Substitutions in a minibinder against a DUF2493 domain-containing protein

The target was a DUF2493 domain-containing protein from Prevotellaceae.

Target sequence: MYIAIVGSRNAGNINLAQELEKRINIMEGDAIVSGGARGIDTLAASYAKERNLKLIELRPDYAKYGRGATFIRNRAIVEAADMVVAFWDGESRGTKYSIDYANKIGRTTLIVSI

Starting binder sequence: SYKEEIEEAYKKAKSASNKKELIEIVIKIAGDMIDEEDIKKMKNMSPDDLKLLAEIFYDLFKAMNEEDQ

Predicted complex (target, then binder):
């Protein structure tokens, strides 16, 4: 299963592994999809490494898309995933966009408030 | 209304194939969310990329208006 982990650039003191594993049964063959940014994306990358999971990182192409780049990248992350886990502070517009898009295209979406 | 104008622009983007027309539609929808450097980059995008931008800025427009509800 491909699991997208999206979230704010400021992760605070969240224990991402604990929050993930109490909500979903992550299996050896699963893959993590993330954006390669700071914050939650960094914790997602560390989680994948510590659990020997495949990691797929999709980074924005600012040179090509300008200010649309992060949102184009966020759509691609959601499209690559079977489910989306969003660590959202209630204010991040990029994370809100990913949640809204995931719901729009019918992906299972879990929201973890941070 | 302005909201209806943006909705009509987005609907037009779905069927448009003309690159200049698509750029104009993205500019209308995005408004102040983009600047002249962003517009310059759009000139090098494909029609499919421009349709994608139109959808993204339309989704952002809707999200901003829903926050008032």
């Amino acid at each position: 299963m491909y699991i997208a982990i999206v979230g704010s650039r400021n992760a605070g003191n969240i224990n991402l592994a604990q929050e993930l594993e109490k909500r979903i049964n992550i299996m050896e063959g699963d893959a993590i999809v993330s954006g390669g940014a700071r914050g939650i994306d960094t914790l997602a990358a560390s989680y994948a490494k510590e659990r020997n999971l495949k990691l797929i990182e999709l980074r924005p192409d600012y040179a090509k898309y300008g200010r649309g780049a992060t949102f184009i990248r966020n759509r691609a992350i959601v499209e690559a995933a079977d489910m989306v886990v969003a660590f959202w502070d209630g204010e991040s517009r990029g994370t809100k966009y990913s949640i809204d898009y995931a719901n729009k295209i019918g992906r299972t979406t879990l929201i973890v408030s941070i | 209304s302005y909201k209806e104008e943006i909705e009509e622009a987005y609907k037009k983007a779905k069927s448009a194939s003309n690159k200049k027309e698509l750029i104009e539609i993205v500019i209308k929808i995005a408004g102040d969310m983009i600047d002249e450097e962003d517009i310059k980059k759009m000139k090098n995008m494909s029609p499919d990329d421009l349709k994608l931008l139109a959808e993204i800025f339309y989704d952002l427009f809707k999200a901003m208006n829903e926050e008032d509800q």

All structures and binding effects described here were predicted by computation, and none was measured.

1. The first candidate changed the binder's Phe57, in helix 4, to His and was predicted to destabilize the complex. Phenylalanine had only grazed the target's Gly68, yet with histidine the binder could not be placed reliably. So faint a contact did not explain the loss, and the starting design remained the running best.

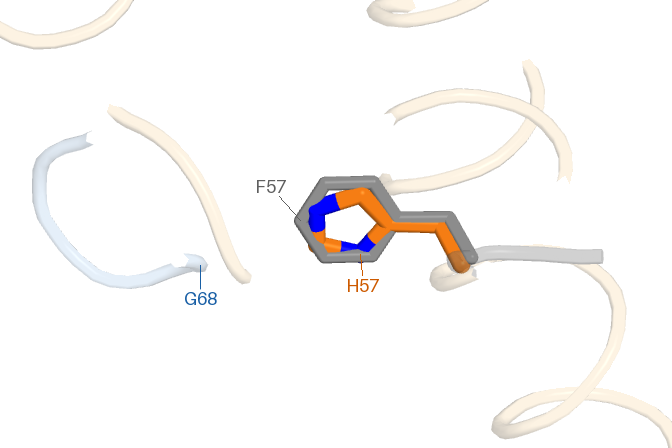
Phe57 to His beside target Gly68, with the old side chain in gray, the new one in orange and the target in blue. The close-ups each come from a single predicted structure, whose polar contacts are dashed; a bond that most other predictions lack is treated as absent in the text.

2. Met45 to Ile, in a binder loop, came out behind in the prediction and was dropped. Both side chains rested against the target's Tyr65, and the binder's Leu53 gained a contact with target Gly68. Isoleucine branches close to the backbone, which may have suited this loop poorly.

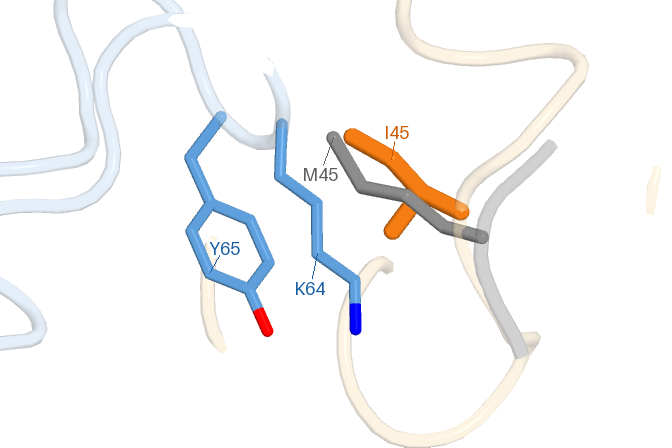
Met45 to Ile, shown with target Lys64 and Tyr65.

3. Met33 to Tyr, in a loop, together with Phe57 to Leu was expected to hurt badly. The original residues had only brushed the target's Arg67 and Gly68, respectively, and the candidate had no dependable binding arrangement. Neither substitution could be blamed alone, and both were discarded.

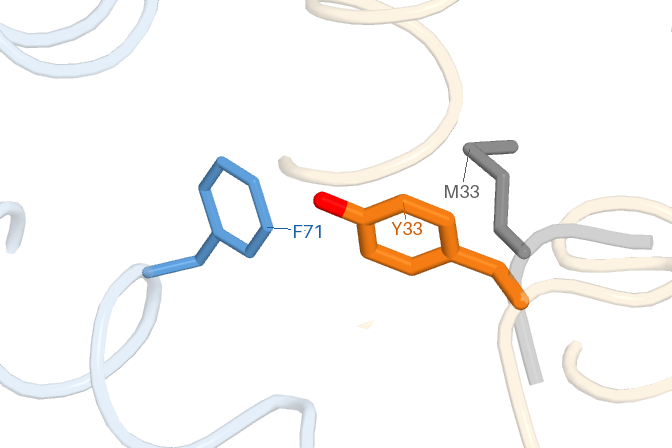
Met33 to Tyr, with target Phe71.

4. Changing Leu60 to Thr in helix 4 was predicted to destabilize the complex severely. Leucine had lain against the target's Phe71, whereas threonine left the binder's position uncertain. A short, polar side chain was probably a poor partner for that aromatic ring, and leucine stayed.

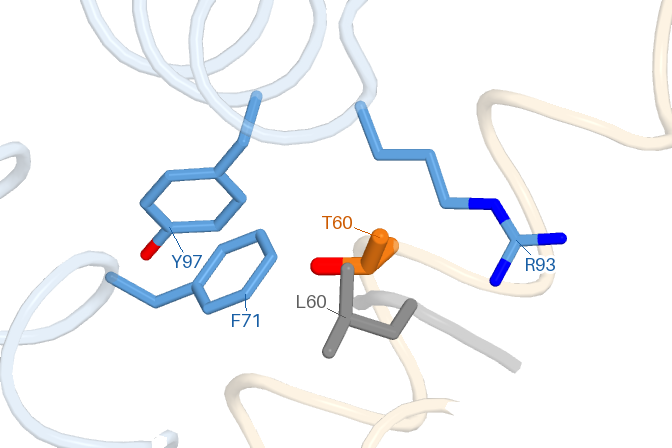
Leu60 to Thr near target Phe71, Arg93 and Tyr97.

5. Met64 to Asp, farther along helix 4, came out ahead in the prediction. Methionine had made no consistent contact with the target, but aspartate formed a salt bridge with its Arg93. Pairing an unused position with a nearby positive charge likely supplied the gain, and this candidate became the running best.

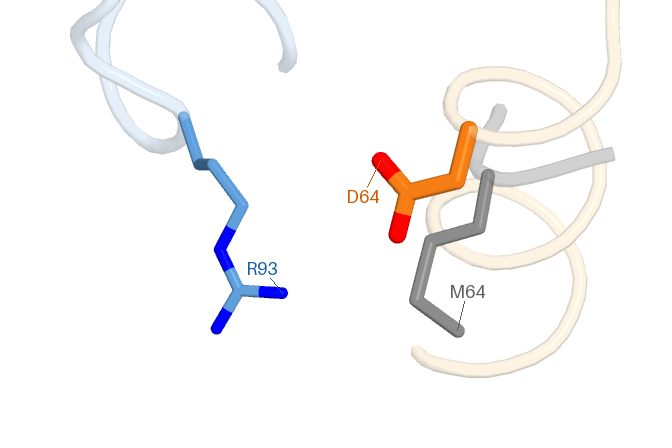
Met64 to Asp, with target Arg93.

6. In helix 3, Lys41 to Glu was expected to hurt greatly and was rejected. Lysine had leaned on the target's Ala63, and after the charge reversal no trustworthy pose emerged. An added acid was evidently not useful everywhere, although the old contact did not reveal why.

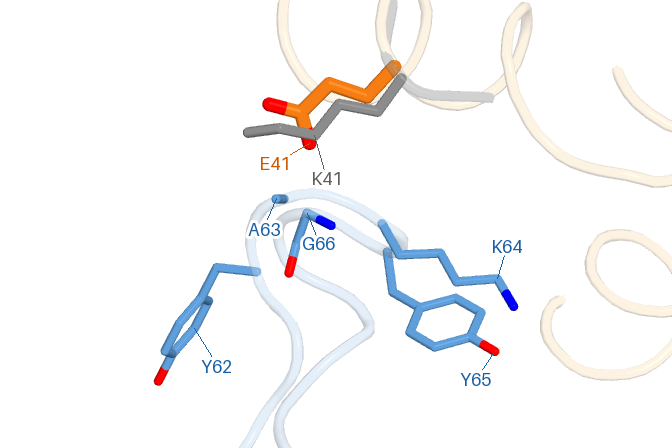
Lys41 to Glu beside the target stretch from Tyr62 to Gly66.

7. At the same position, Lys41 to Phe came out far behind in the prediction. The ring kept the contact with target Ala63 and also lay against target Gly66, so lost packing was not an evident cause. Both replacements suggested a preference for lysine's positive charge or long, flexible chain, and it was retained.

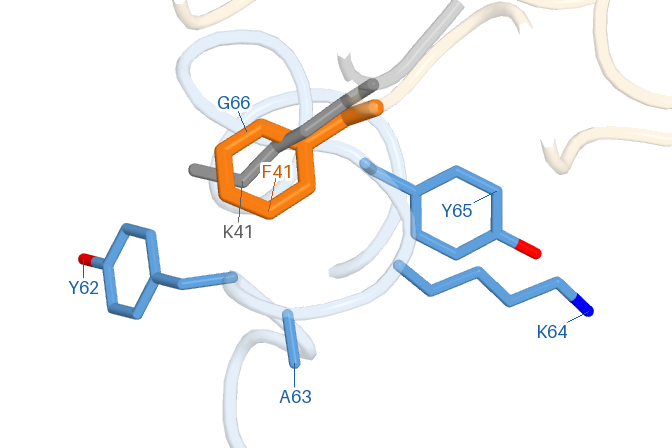
Lys41 to Phe, with target Tyr62, Ala63, Lys64, Tyr65 and Gly66.

8. Asp49 to Pro and Asp59 to Glu, both in helix 4, were together predicted to destabilize the complex greatly. Proline lost aspartate's salt bridge to target Lys64 and most of its contact with target Tyr65. Glu59 preserved the packing against target Tyr97 and the salt bridge to target Lys104. Proline, which also constrains the backbone, was the likelier cause, though it was not tested alone. The pair was set aside.

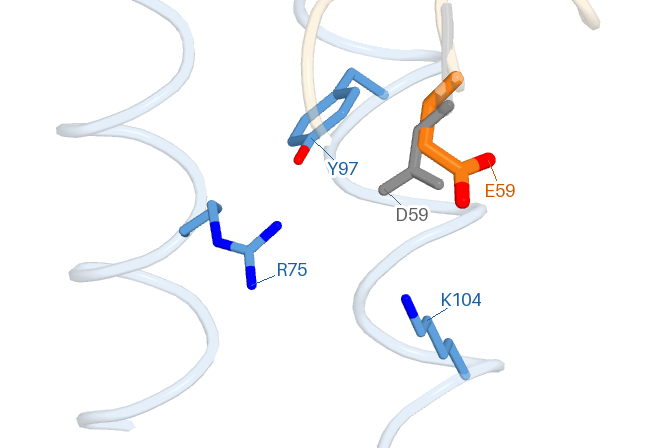
Asp59 to Glu among target Arg75, Tyr97 and Lys104.

9. Ala63 to His in the binder's helix 4 was expected to hurt and was not kept. Alanine had just reached the target's Lys96, while histidine skimmed both that residue and target Asp100. The ring may have added bulk without forming a useful interaction.

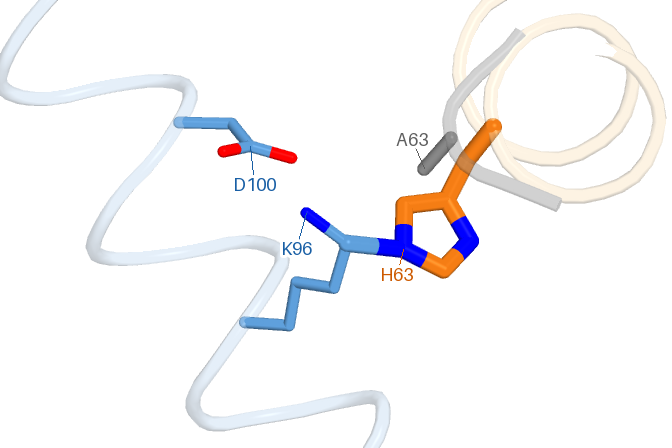
Binder Ala63 to His near target Lys96 and Asp100.

10. Lengthening Asp64 to Glu left predicted stability about unchanged. The salt bridge to target Arg93 disappeared, while the binder's Lys41 gained packing against target Lys64. These changes may have offset each other, or the bridge may not have been the whole benefit of an acid here. Asp64 remained in the running best.

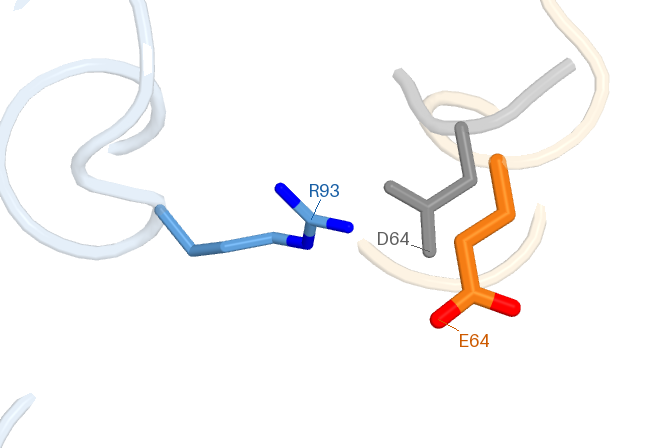
Asp64 to Glu, shown with target Arg93.

11. Phe57 to Tyr was predicted to stabilize the complex and was carried forward. Tyrosine kept the light touch on target Gly68 and added another on target Arg67, while the binder's Lys41 lost its packing on target Ala63. These small shifts did not clearly explain the gain. Unlike histidine or leucine, tyrosine preserved the six-membered aromatic ring, and its hydroxyl may have suited the nearby polar groups.

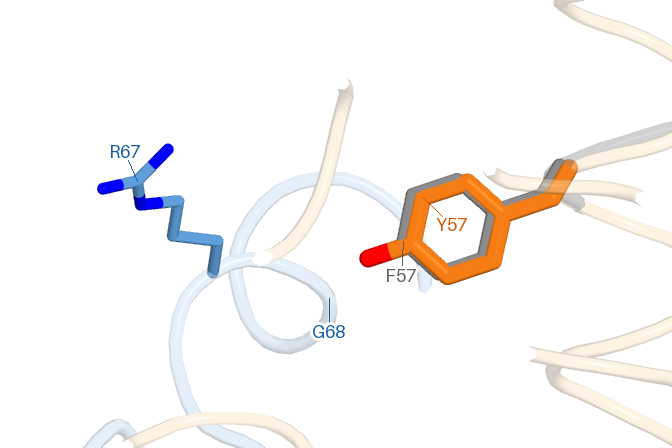
Phe57 to Tyr beside target Arg67 and Gly68.

12. A candidate combining Met45 to Leu with Asp59 to Glu came out ahead in the prediction and became the running best. Leucine extended the loop's packing from target Tyr65 to target Lys64 as well. The longer acid at 59 kept its contacts with the target's Tyr97 and Lys104, adding a hydrogen bond to that tyrosine and a salt bridge to target Arg75. Elsewhere, binder Lys41 traded packing on target Gly66 for target Ala63, and binder Lys41 and Tyr57 gained hydrogen bonds to the target backbone at Tyr62 and Gly68, respectively. Credit could not be divided between the substitutions, but the result strengthened the suspicion against proline in candidate 8.

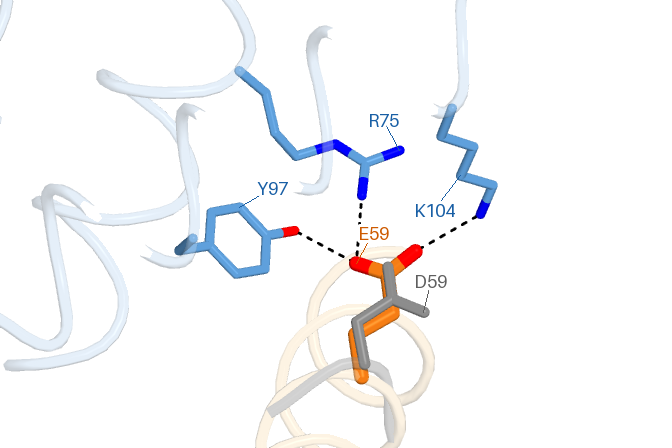
Asp59 to Glu, with target Arg75, Tyr97 and Lys104.

13. Lys3 to Phe, in helix 1, made no appreciable difference to the prediction and was not adopted. Neither side chain engaged the target consistently, which probably explained why such a large chemical change mattered so little.

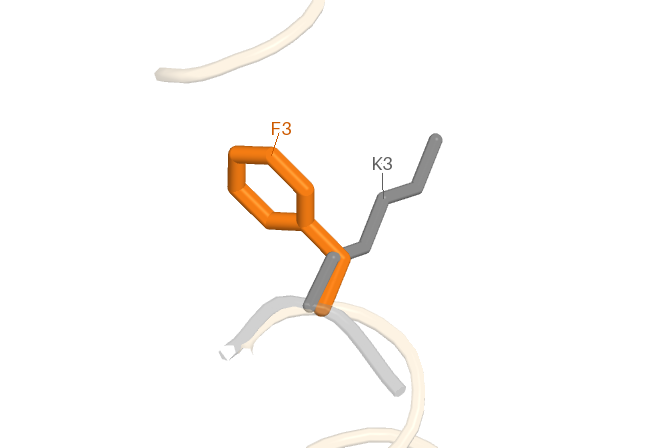
Lys3 to Phe, with no target residue near enough to be drawn.

14. The loop substitution Asp35 to Asn was expected neither to help nor to hurt. Asparagine still lay against target Arg67 but gave up the salt bridge. The binder's Asp38 also paired with that arginine, perhaps making the charge at 35 dispensable. The running best kept Asp35.

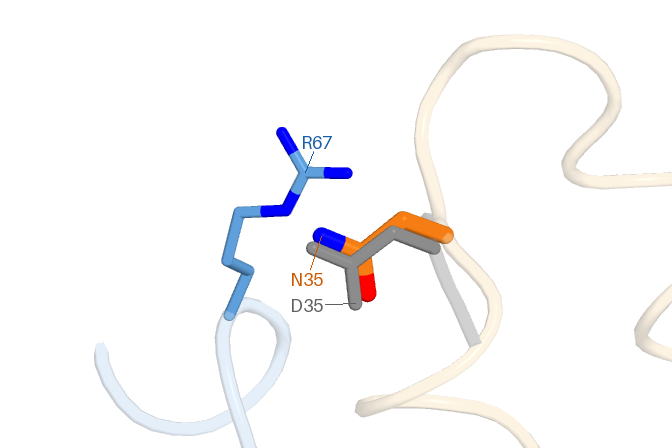
Asp35 to Asn next to target Arg67.

15. With Leu45 to Phe, the candidate came out far behind in the prediction and was discarded. Leucine had fitted against the target's Lys64 and Tyr65, but no reliable complex was modelled with phenylalanine. Alongside the isoleucine result, this suggested that side-chain shape mattered here beyond hydrophobicity alone.

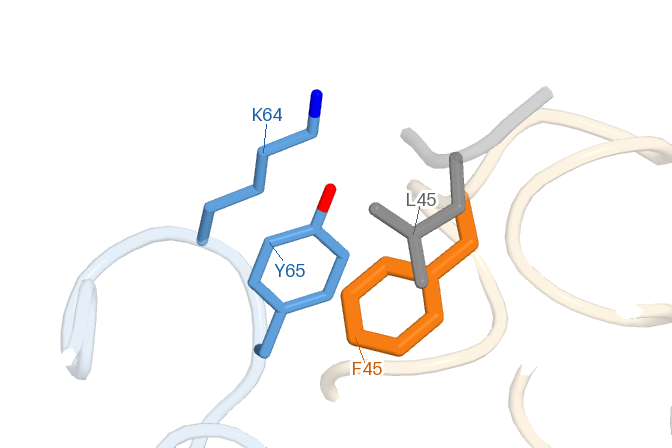
Leu45 to Phe beside target Lys64 and Tyr65.

16. Ile39 to Val in helix 3, paired with Asp49 to Glu, came out roughly level in the prediction. Position 39 had no lasting target contact in either form. Glu49 kept the salt bridge to target Lys64 and the packing on target Tyr65, to which it added a hydrogen bond, and binder Met33 gained contact with target Arg93. Either acid therefore seemed acceptable at 49, but neither substitution was carried forward.

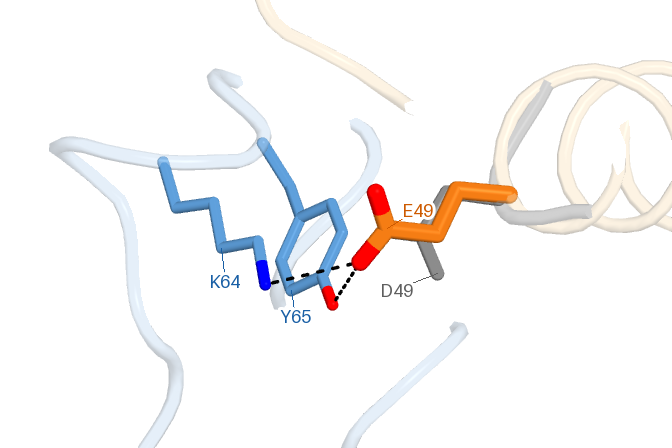
Asp49 to Glu, with target Lys64 and Tyr65.

17. Lys12 to Met, in helix 1, was predicted to leave the complex about as stable as before. Neither residue held a contact with the target, and the binder's Leu53 lost its packing on target Ile72 without an evident cost. The running best was unchanged.

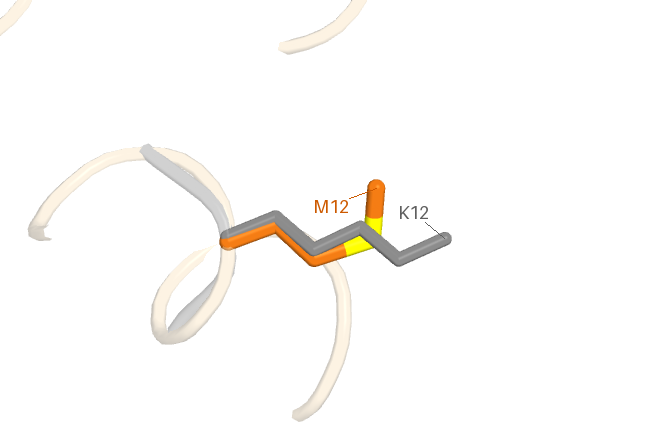
Lys12 to Met, with no target residue close enough to show.

The best design overall was candidate 12, which came out far ahead of the start in the prediction and had a confidently modelled interface. It carried Met45 to Leu, Phe57 to Tyr, Asp59 to Glu and Met64 to Asp.

Final binder sequence: SYKEEIEEAYKKAKSASNKKELIEIVIKIAGDMIDEEDIKKMKNLSPDDLKLLAEIYYELFKADNEEDQ

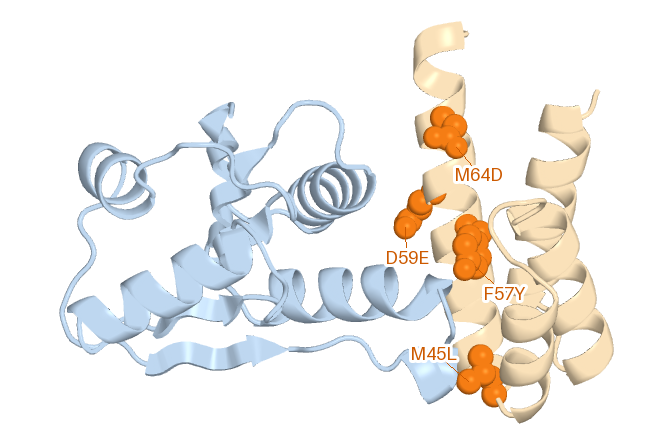
The whole final complex, with the target in pale blue, the binder in pale orange and side chains that differ from the start as orange spheres.

Against this target, the predictions favored a hydrophobic helix face bordered by acids. The binder's Leu52, Leu53, Ile56 and Leu60 covered a patch formed by the target's Phe71, Ile72, Arg75 and Tyr97, although only Leu60 was varied. Around them, binder Asp35 and Asp38 paired with target Arg67, Asp49 with target Lys64, Glu55 and Glu59 with target Arg75 and Lys104, and Asp64 with target Arg93. Binder Glu66 reached target Lys96 but also sat near the like charge of target Asp100. Either acid served at binder positions 49 and 64, and a neutral amide sufficed at 35.

The predictions also favored lysine at binder position 41, tyrosine at 57, and leucine at 45 in combination with glutamate at 59. They argued against threonine at 60, glutamate or phenylalanine at 41, isoleucine or phenylalanine at 45, histidine at 57 or 63, and probably proline at 49. The substitutions in helix 1, away from the target, offered no predicted benefit.